Student: How can a small protein hold on to a site that mixes a strand's polar backbone with greasy and charged side chains? The target is the DUF695 domain-containing protein from Massilia eburnea, and the design is a 73-residue minibinder.

Target: MLSYLTAQLKYQDMPLALRVRPYAEDDEIWQRLPHLVTLTHTLEEVLSDGMPMPDYNDTLFEFDGDVHDAVLADGEVFLVETFNGRRTYYACVSSTARAEKALQGLISRYATHDLQMGGKRNHAQKFYQRYRQDFKWPIAGDT

Starting binder: MRKRKNKIHVFRLHNEYGVTVVILVVDYDPDDPDLVDDAVAKAKKIKEEEGVDVIVYVFDEDDKLLDVYKFKD

Backbone model:
Amino acid sequence: MLSYLTAQLKYQDMPLALRVRPYAEDDEIWQRLPHLVTLTHTLEEVLSDGMPMPDYNDTLFEFDGDVHDAVLADGEVFLVETFNGRRTYYACVSSTARAEKALQGLISRYATHDLQMGGKRNHAQKFYQRYRQDFKWPIAGDT
Amino acid sequence: MRKRKNKIHVFRLHNEYGVTVVILVVDYDPDDPDLVDDAVAKAKKIKEEEGVDVIVYVFDEDDKLLDVYKFKD
């Protein structure tokens, strides 16, 4: 998947930043990558509205790429959410065990980051569809 | 209107070459007669400033598509 959407929104009167891949409504990806795995980064330097300080955010560019790369063998990151001092990467994967192992390696490499894994088997599609209902981003093919 | 609630959402579609299109999603509010005109004005400004195509989708309160505006070269 080469394309993604970005948005700056409001949720609960606070800024919400999204980066998301716009899958087709009947996309077959969910058959290949049904499992949800997450990585939550509690941001170290935030503004009063919960967004990262700009200079600090610039330092996160390499880590951001490394999160995406860690998941690629087993799936892809489809949503990155920045809200209230946290950045959460949501991935759809074929194997939770392999994806979590790769992410654990990343957690070890970035010991100065406050990182927490999570996930739920067979929930990637349901999560994506539920989240999209709230923000109505365009799907693949609408452009 | 003194302050618009968050009824205009702006999405930027990226590929490997950069932003290819900007999309505004408008949640129609019958109590705000200027909402759609303001969204269209914002779309025109974005097109001028960013030099990319802009599309506006307007949804009613039942999430049905009411209108589409396209600002393309």

Tutor: It has to cover nonpolar surface while finding partners for the polar groups it takes out of water. Every structure and binding outcome here is computed, not measured. Each round is compared with the incumbent, the best design so far.

Student: Does the R12Q/N15F variant bind more tightly than the starting design?

Tutor: No, less tightly, by prediction. Binder Arg12, in the first strand, pairs backbones with target Thr6, and binder Asn15, in a loop, grazes target Leu2 and Ser3. The variant cannot be placed reliably on the target, so contacts cannot say which substitution is responsible.

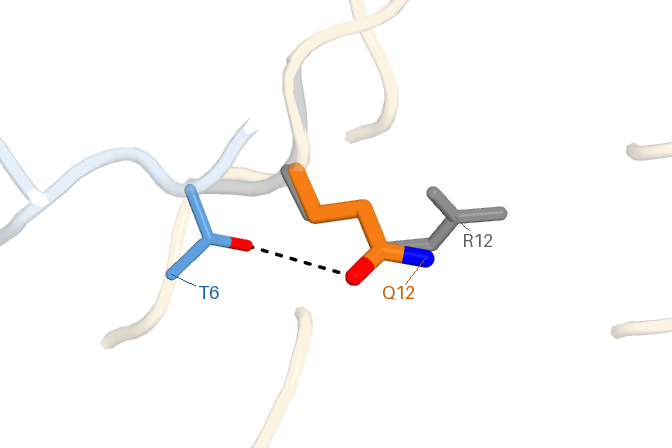
R12Q beside target Thr6, with the old side chain gray, the new one orange and the target blue. Here and below, any dashes link polar atoms that lie close in one sampled model; the text goes by what most predictions agree on, which may be fewer bonds.

Student: Is the N6D/I23L version a better binder?

Tutor: Yes, it is predicted to be better, and becomes the incumbent. In a binder loop, Asp6 still rests against target Lys10 but loses asparagine's hydrogen bond to that backbone. In the binder's second strand, Leu23 meets target Pro138 as isoleucine does. Binder His9 and Val25 gain contact with target Phe135 and Pro138 respectively, which may help, though neither substitution can be credited alone.

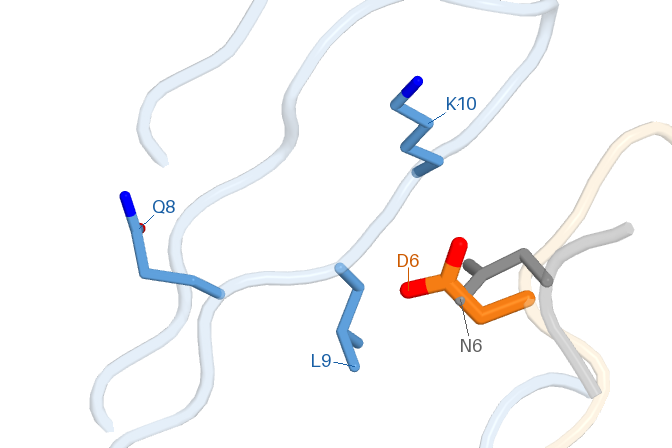
N6D with target Gln8, Leu9 and Lys10.

Student: Is F11W worth making?

Tutor: Not for binding; no change is expected, so the incumbent stays. Binder Phe11, in the first strand, sits among target Leu5, Ala7, Phe135 and Trp137. The larger tryptophan adds target Thr6, Leu18, Val20 and Pro138, but both it and binder His9 lose target Phe135. The gains and losses may cancel.

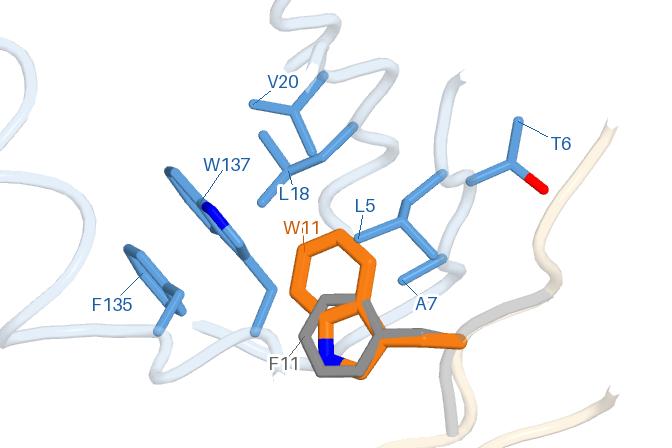
F11W among target Leu5, Ala7, Leu18, Val20, Phe135 and Trp137.

Student: Is E16I predicted to improve on the incumbent?

Tutor: No, it is a step backward. Binder Glu16, in a loop, only brushes target Met1. Isoleucine settles against that residue, while binder His9 loses target Phe135. Covering a chain end, which is often mobile, may bring little in return.

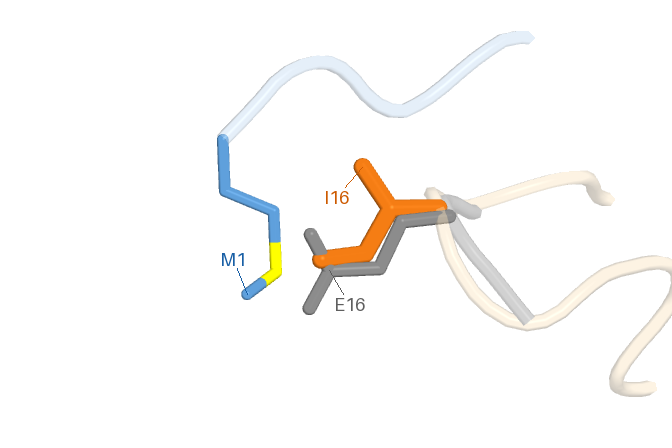
E16I next to target Met1.

Student: Might R4D/F11W be expected to bind more poorly?

Tutor: No, predicted binding is similar, and neither substitution is kept. Binder Arg4, in a loop, has no steady partner, and aspartate merely skims target Gln12. Binder Trp11 makes its wider contacts and this time retains target Phe135, yet the pair shows no net gain.

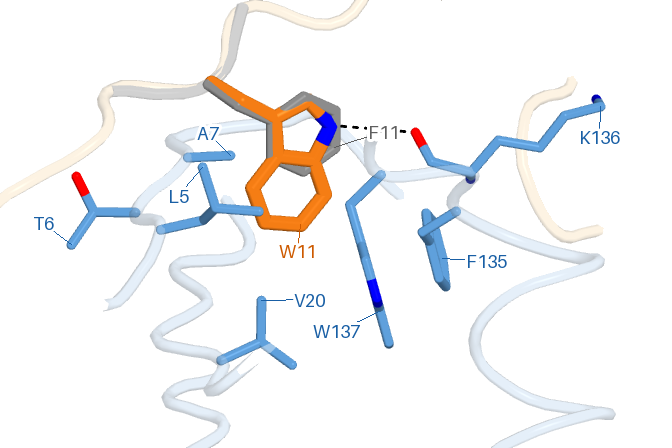
F11W with target Leu5, Ala7, Val20, Phe135 and Trp137.

Student: Is D6Y/H14K expected to enhance or reduce affinity?

Tutor: It is expected to reduce it greatly. Binder Asp6 touches target Lys10, while binder His14, in the first strand, pairs backbones with target Tyr4, lies against Tyr4 and Thr6, and hydrogen-bonds to the latter. The variant has no trustworthy docked arrangement. Flexible lysine may be a poor replacement for that ring, but the tyrosine could also be responsible.

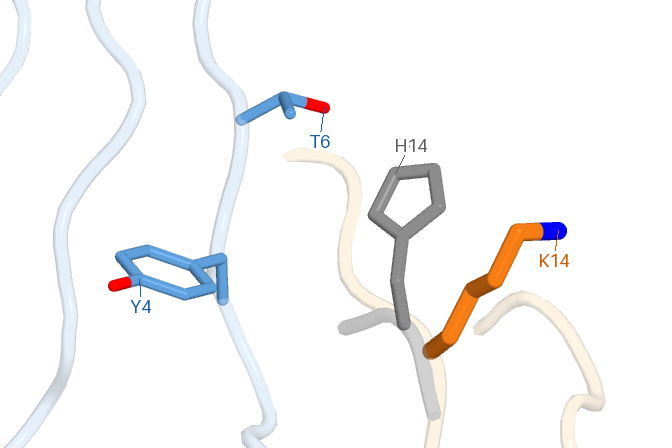
H14K beside target Tyr4 and Thr6.

Student: Does K3H/D63E bind more tightly than the incumbent?

Tutor: No, it is modelled as binding less tightly. Both positions lie in binder loops. Lys3 has a faint contact with target Asp134, which histidine lacks. Binder Asp63 forms a salt bridge with target Lys136, whereas glutamate touches it without the bridge. The extra methylene may misplace the charge, although that effect is not isolated.

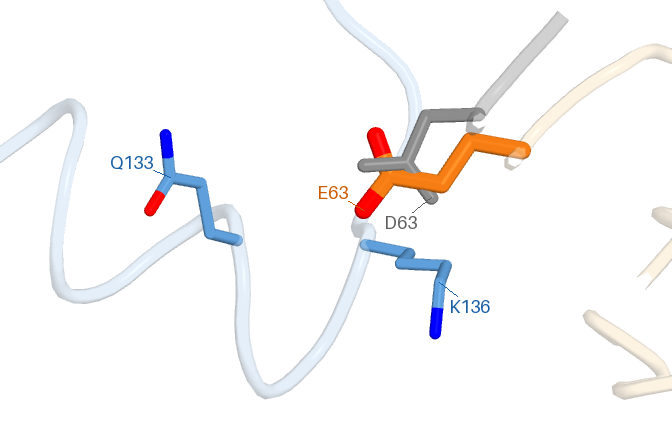
D63E with target Gln133 and Lys136.

Student: Does F11Y make a better binder?

Tutor: No, a poorer one is predicted. Tyrosine keeps target Leu5, Ala7 and Trp137, but trades packing against target Phe135 for a hydrogen bond to its backbone. Binder Asp6 also loses target Lys10. Perhaps the new bond does not repay stripping water from a hydroxyl in such greasy surroundings.

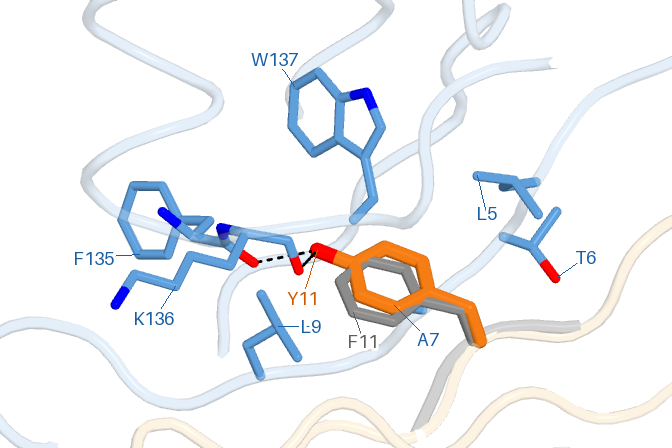
F11Y among target Leu5, Ala7, Phe135 and Trp137.

Student: What about L13I/D27N? Is it worthwhile?

Tutor: Probably not; binding is predicted to fall steeply. Binder Leu13, in the first strand, leans on target Leu5, and binder Asp27, in the second, forms a salt bridge with target Lys136. Isoleucine branches closer to the backbone and asparagine removes the charge. Either could matter, but the variant's placement is too uncertain to tell.

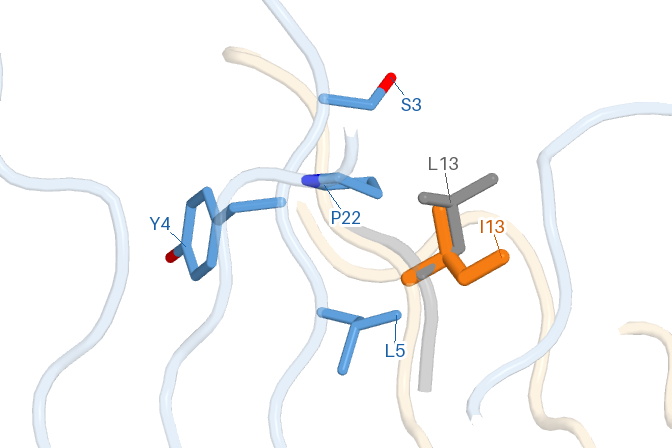
L13I near target Ser3, Tyr4, Leu5 and Pro22.

Student: Is V10Q predicted to be an improvement?

Tutor: No, a setback. Binder Val10, in the first strand, lightly touches target Thr6 through Leu9, and glutamine loses the last of these. Binder Lys5 gains a salt bridge with target Asp13, but binder His9 loses target Phe135. Valine favors strand conformations, so its role may be to support the binder's shape.

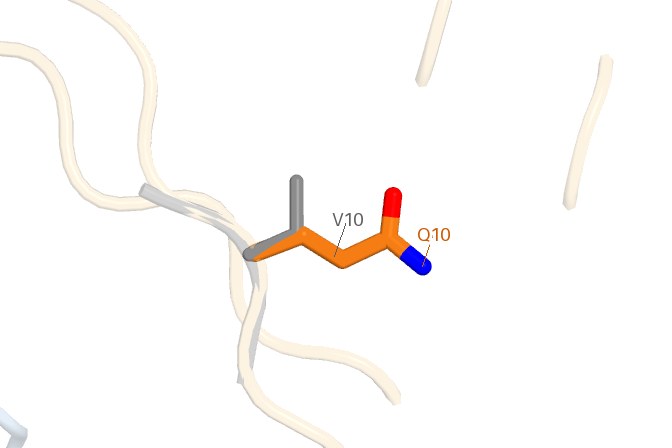
V10Q, with no target residue close enough to be drawn.

Student: Might F11W/V21M be expected to bind more poorly?

Tutor: No, it is predicted to bind better, and both substitutions enter the incumbent. Binder Trp11 keeps phenylalanine's partners and adds target Thr6, Leu18, Val20 and Pro138, although binder Asp6 loses target Lys10 and binder His9 loses target Phe135. Since F11W alone makes no difference, V21M appears to contribute, at least alongside tryptophan. Contacts do not explain how: neither valine nor methionine at this second-strand position steadily touches the target here.

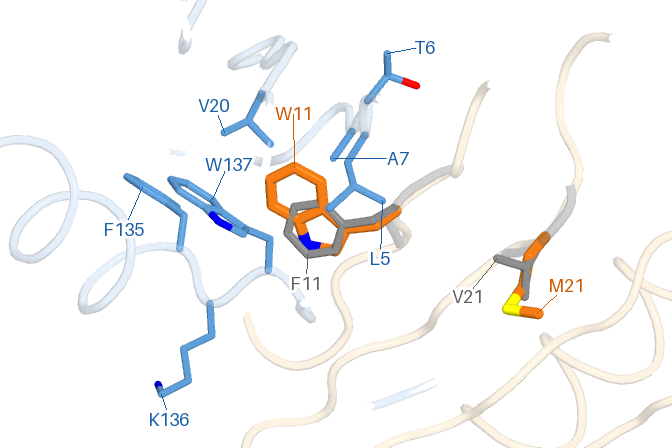
F11W/V21M with target Leu5, Ala7, Val20, Phe135 and Trp137.

Student: Should N15L raise or lower affinity?

Tutor: It is expected to lower it. Leucine turns asparagine's glancing contacts with target Leu2 and Ser3 into firmer contact with Ser3, and binder Asp6 regains target Lys10, with a hydrogen bond to its backbone. These apparent gains leave the decline unexplained.

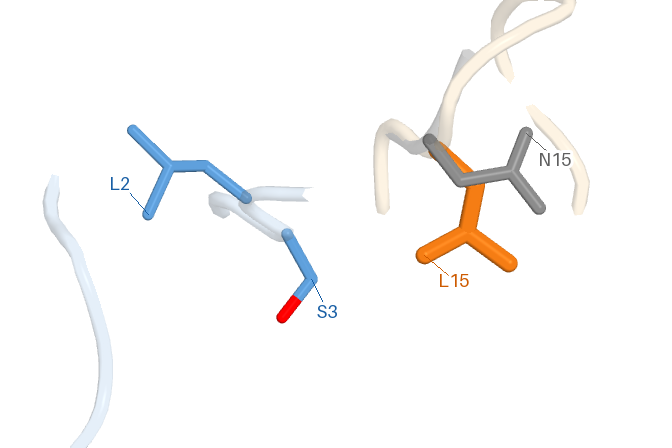
N15L beside target Leu2 and Ser3.

Student: Does W11V/R12I bind more tightly than the incumbent?

Tutor: No, far less tightly, by prediction. The incumbent has binder Trp11 in the target's hydrophobic patch and binder Arg12 paired with target Thr6, whereas no dependable complex emerges for the variant. Valine plausibly leaves much of the indole's space empty, though R12I may share the blame.

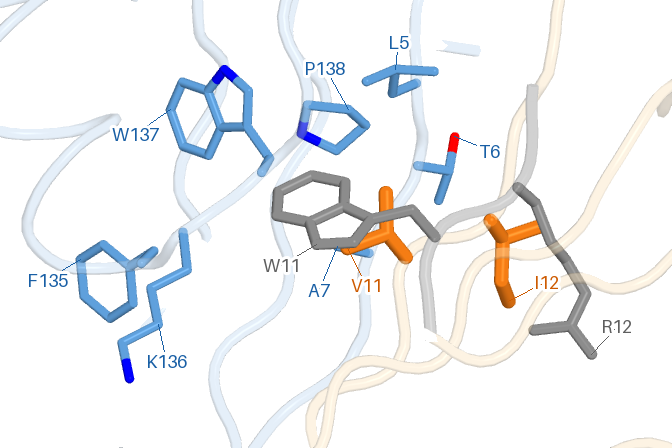
W11V/R12I with target Leu5, Thr6, Ala7, Phe135, Trp137 and Pro138.

Student: Is the H9I version a better binder?

Tutor: Yes, it is predicted to be far better, and becomes the incumbent. Binder His9, in the first strand, touches target Leu9, while isoleucine spans both Leu9 and Phe135. A nonpolar, strand-favoring side chain probably suits those greasy neighbors better than imidazole does. Binder Asp6 also gains contact with target Leu9 and hydrogen bonding with target Lys10, including backbone pairing.

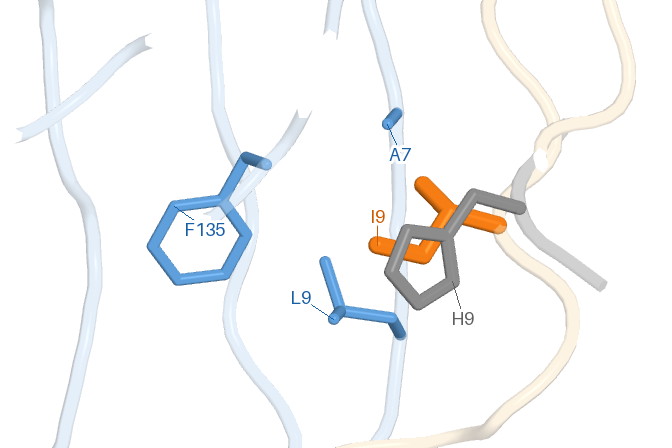
H9I among target Ala7, Leu9 and Phe135.

Student: Is L23I worth it?

Tutor: Probably, yes. A gain in binding is predicted, and it is carried forward. Both side chains rest on target Pro138, so the contacts offer no reason. This restores the starting residue, a reminder that the success of N6D/I23L need not mean leucine itself helps.

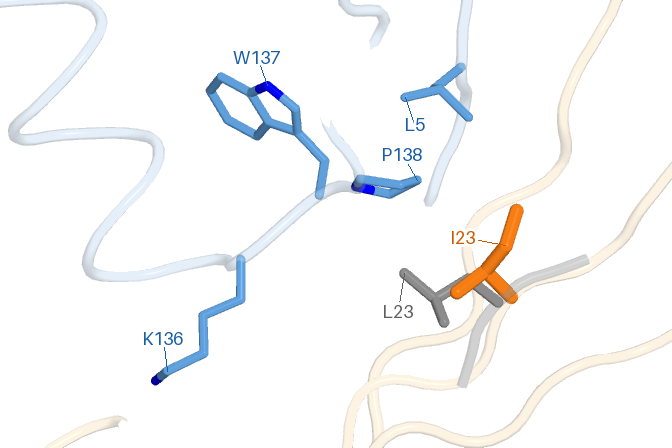
L23I near target Leu5, Lys136, Trp137 and Pro138.

Student: Is R4F predicted to improve on that?

Tutor: No, it is a large step backward. In this incumbent, binder Arg4 pairs backbones with target Gln12 and forms a salt bridge with target Asp13. Phenylalanine gives up both to lie against target Tyr11 and Phe135. Binder Lys5 picks up target Lys10 and Asp13 but loses Leu9, Tyr11 and the Asp134 backbone. The ring seems to draw the loop into a less favorable arrangement.

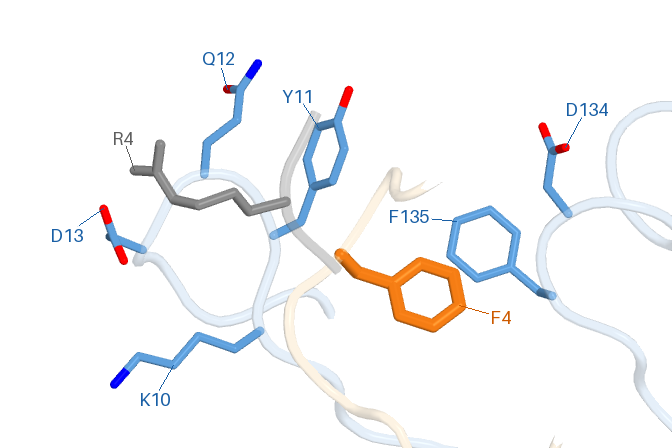
R4F with target Tyr11, Gln12, Asp13 and Phe135.

Student: Might K5R/F59M bind more poorly?

Tutor: No, computed binding is similar, and the incumbent stays. Arginine preserves binder Lys5's contacts with target Leu9, Tyr11, Phe135 and the Asp134 backbone, but brings positive charge near target Lys136. Binder Phe59, in the third strand, lies against that lysine, which methionine scarcely reaches, and binder Asp63 loses its packing there too. New hydrogen bonds from binder Tyr57 to target Asp142 and binder Asp60 to target Lys136 may compensate.

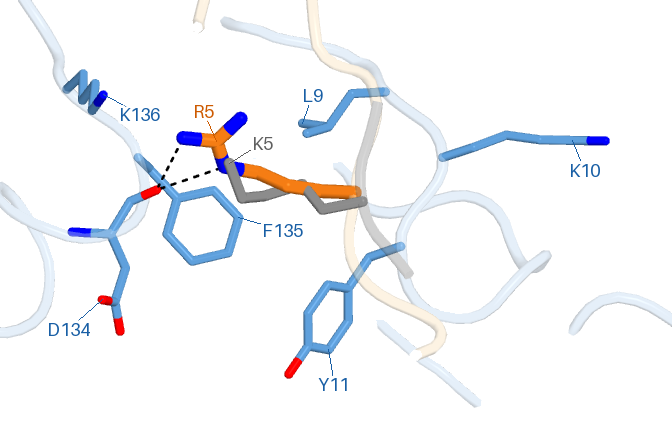
K5R with target Leu9, Tyr11, Asp134, Phe135 and Lys136.

Student: Is V25A expected to enhance or reduce affinity?

Tutor: Neither is expected, so valine stays. At this second-strand position, alanine still touches target Lys136 as valine does, suggesting that the extra bulk is dispensable.

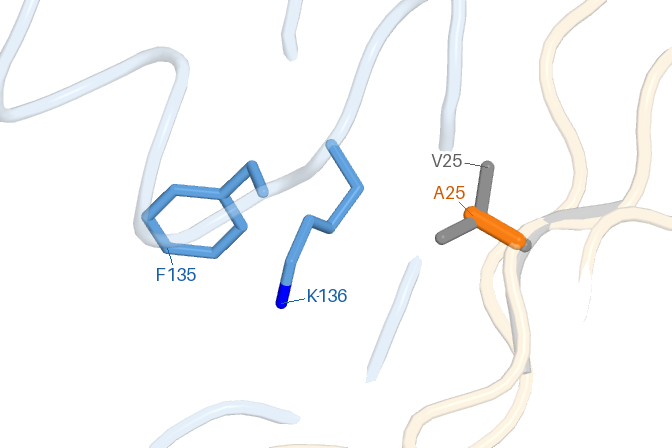
V25A beside target Phe135 and Lys136.

Student: Which design comes out best overall?

Tutor: The one carrying N6D/H9I/F11W/V21M. It is predicted to bind far better than the start, with a confidently modelled interface.

Final binder: MRKRKDKIIVWRLHNEYGVTMVILVVDYDPDDPDLVDDAVAKAKKIKEEEGVDVIVYVFDEDDKLLDVYKFKD

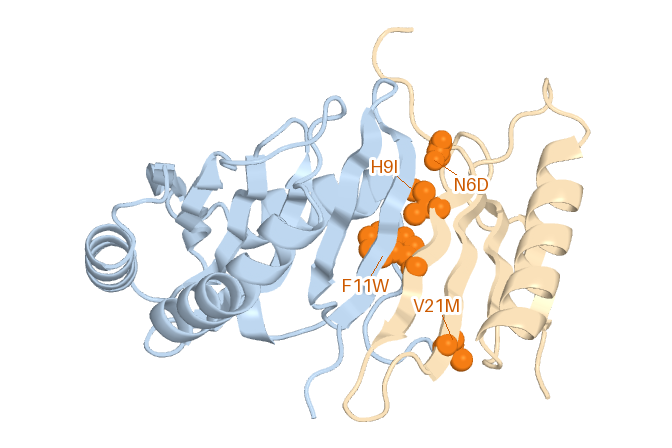
The whole final complex, with the target pale blue, the binder pale orange and side chains that differ from the start as orange spheres.

Student: What does this target want from a binder?

Tutor: The predictions favor backbone pairing along target Tyr4, Thr6, Lys10 and Gln12, supplied by binder His14, Arg12, Asp6 and Arg4. Beside it, they favor nonpolar side chains: binder Ile9 against target Leu9 and Phe135, the clearest single gain, and a large aromatic at binder position 11, best as tryptophan accompanied by Met21. Binder Leu13 covers target Leu5, and binder Ile23 suits target Pro138.

Around that core, the favored design matches charges. Binder Arg4 meets target Asp13, while binder Asp27 and Asp63 meet target Lys136.

The predictions discourage tyrosine at binder position 11, glutamine at 10, and the greasy replacements tried at loop positions 4, 15 and 16, even though these make new contacts. Paired substitutions also suggest caution about shrinking binder Trp11, replacing binder His14 or disturbing the salt bridges to target Lys136, though none of those effects is isolated.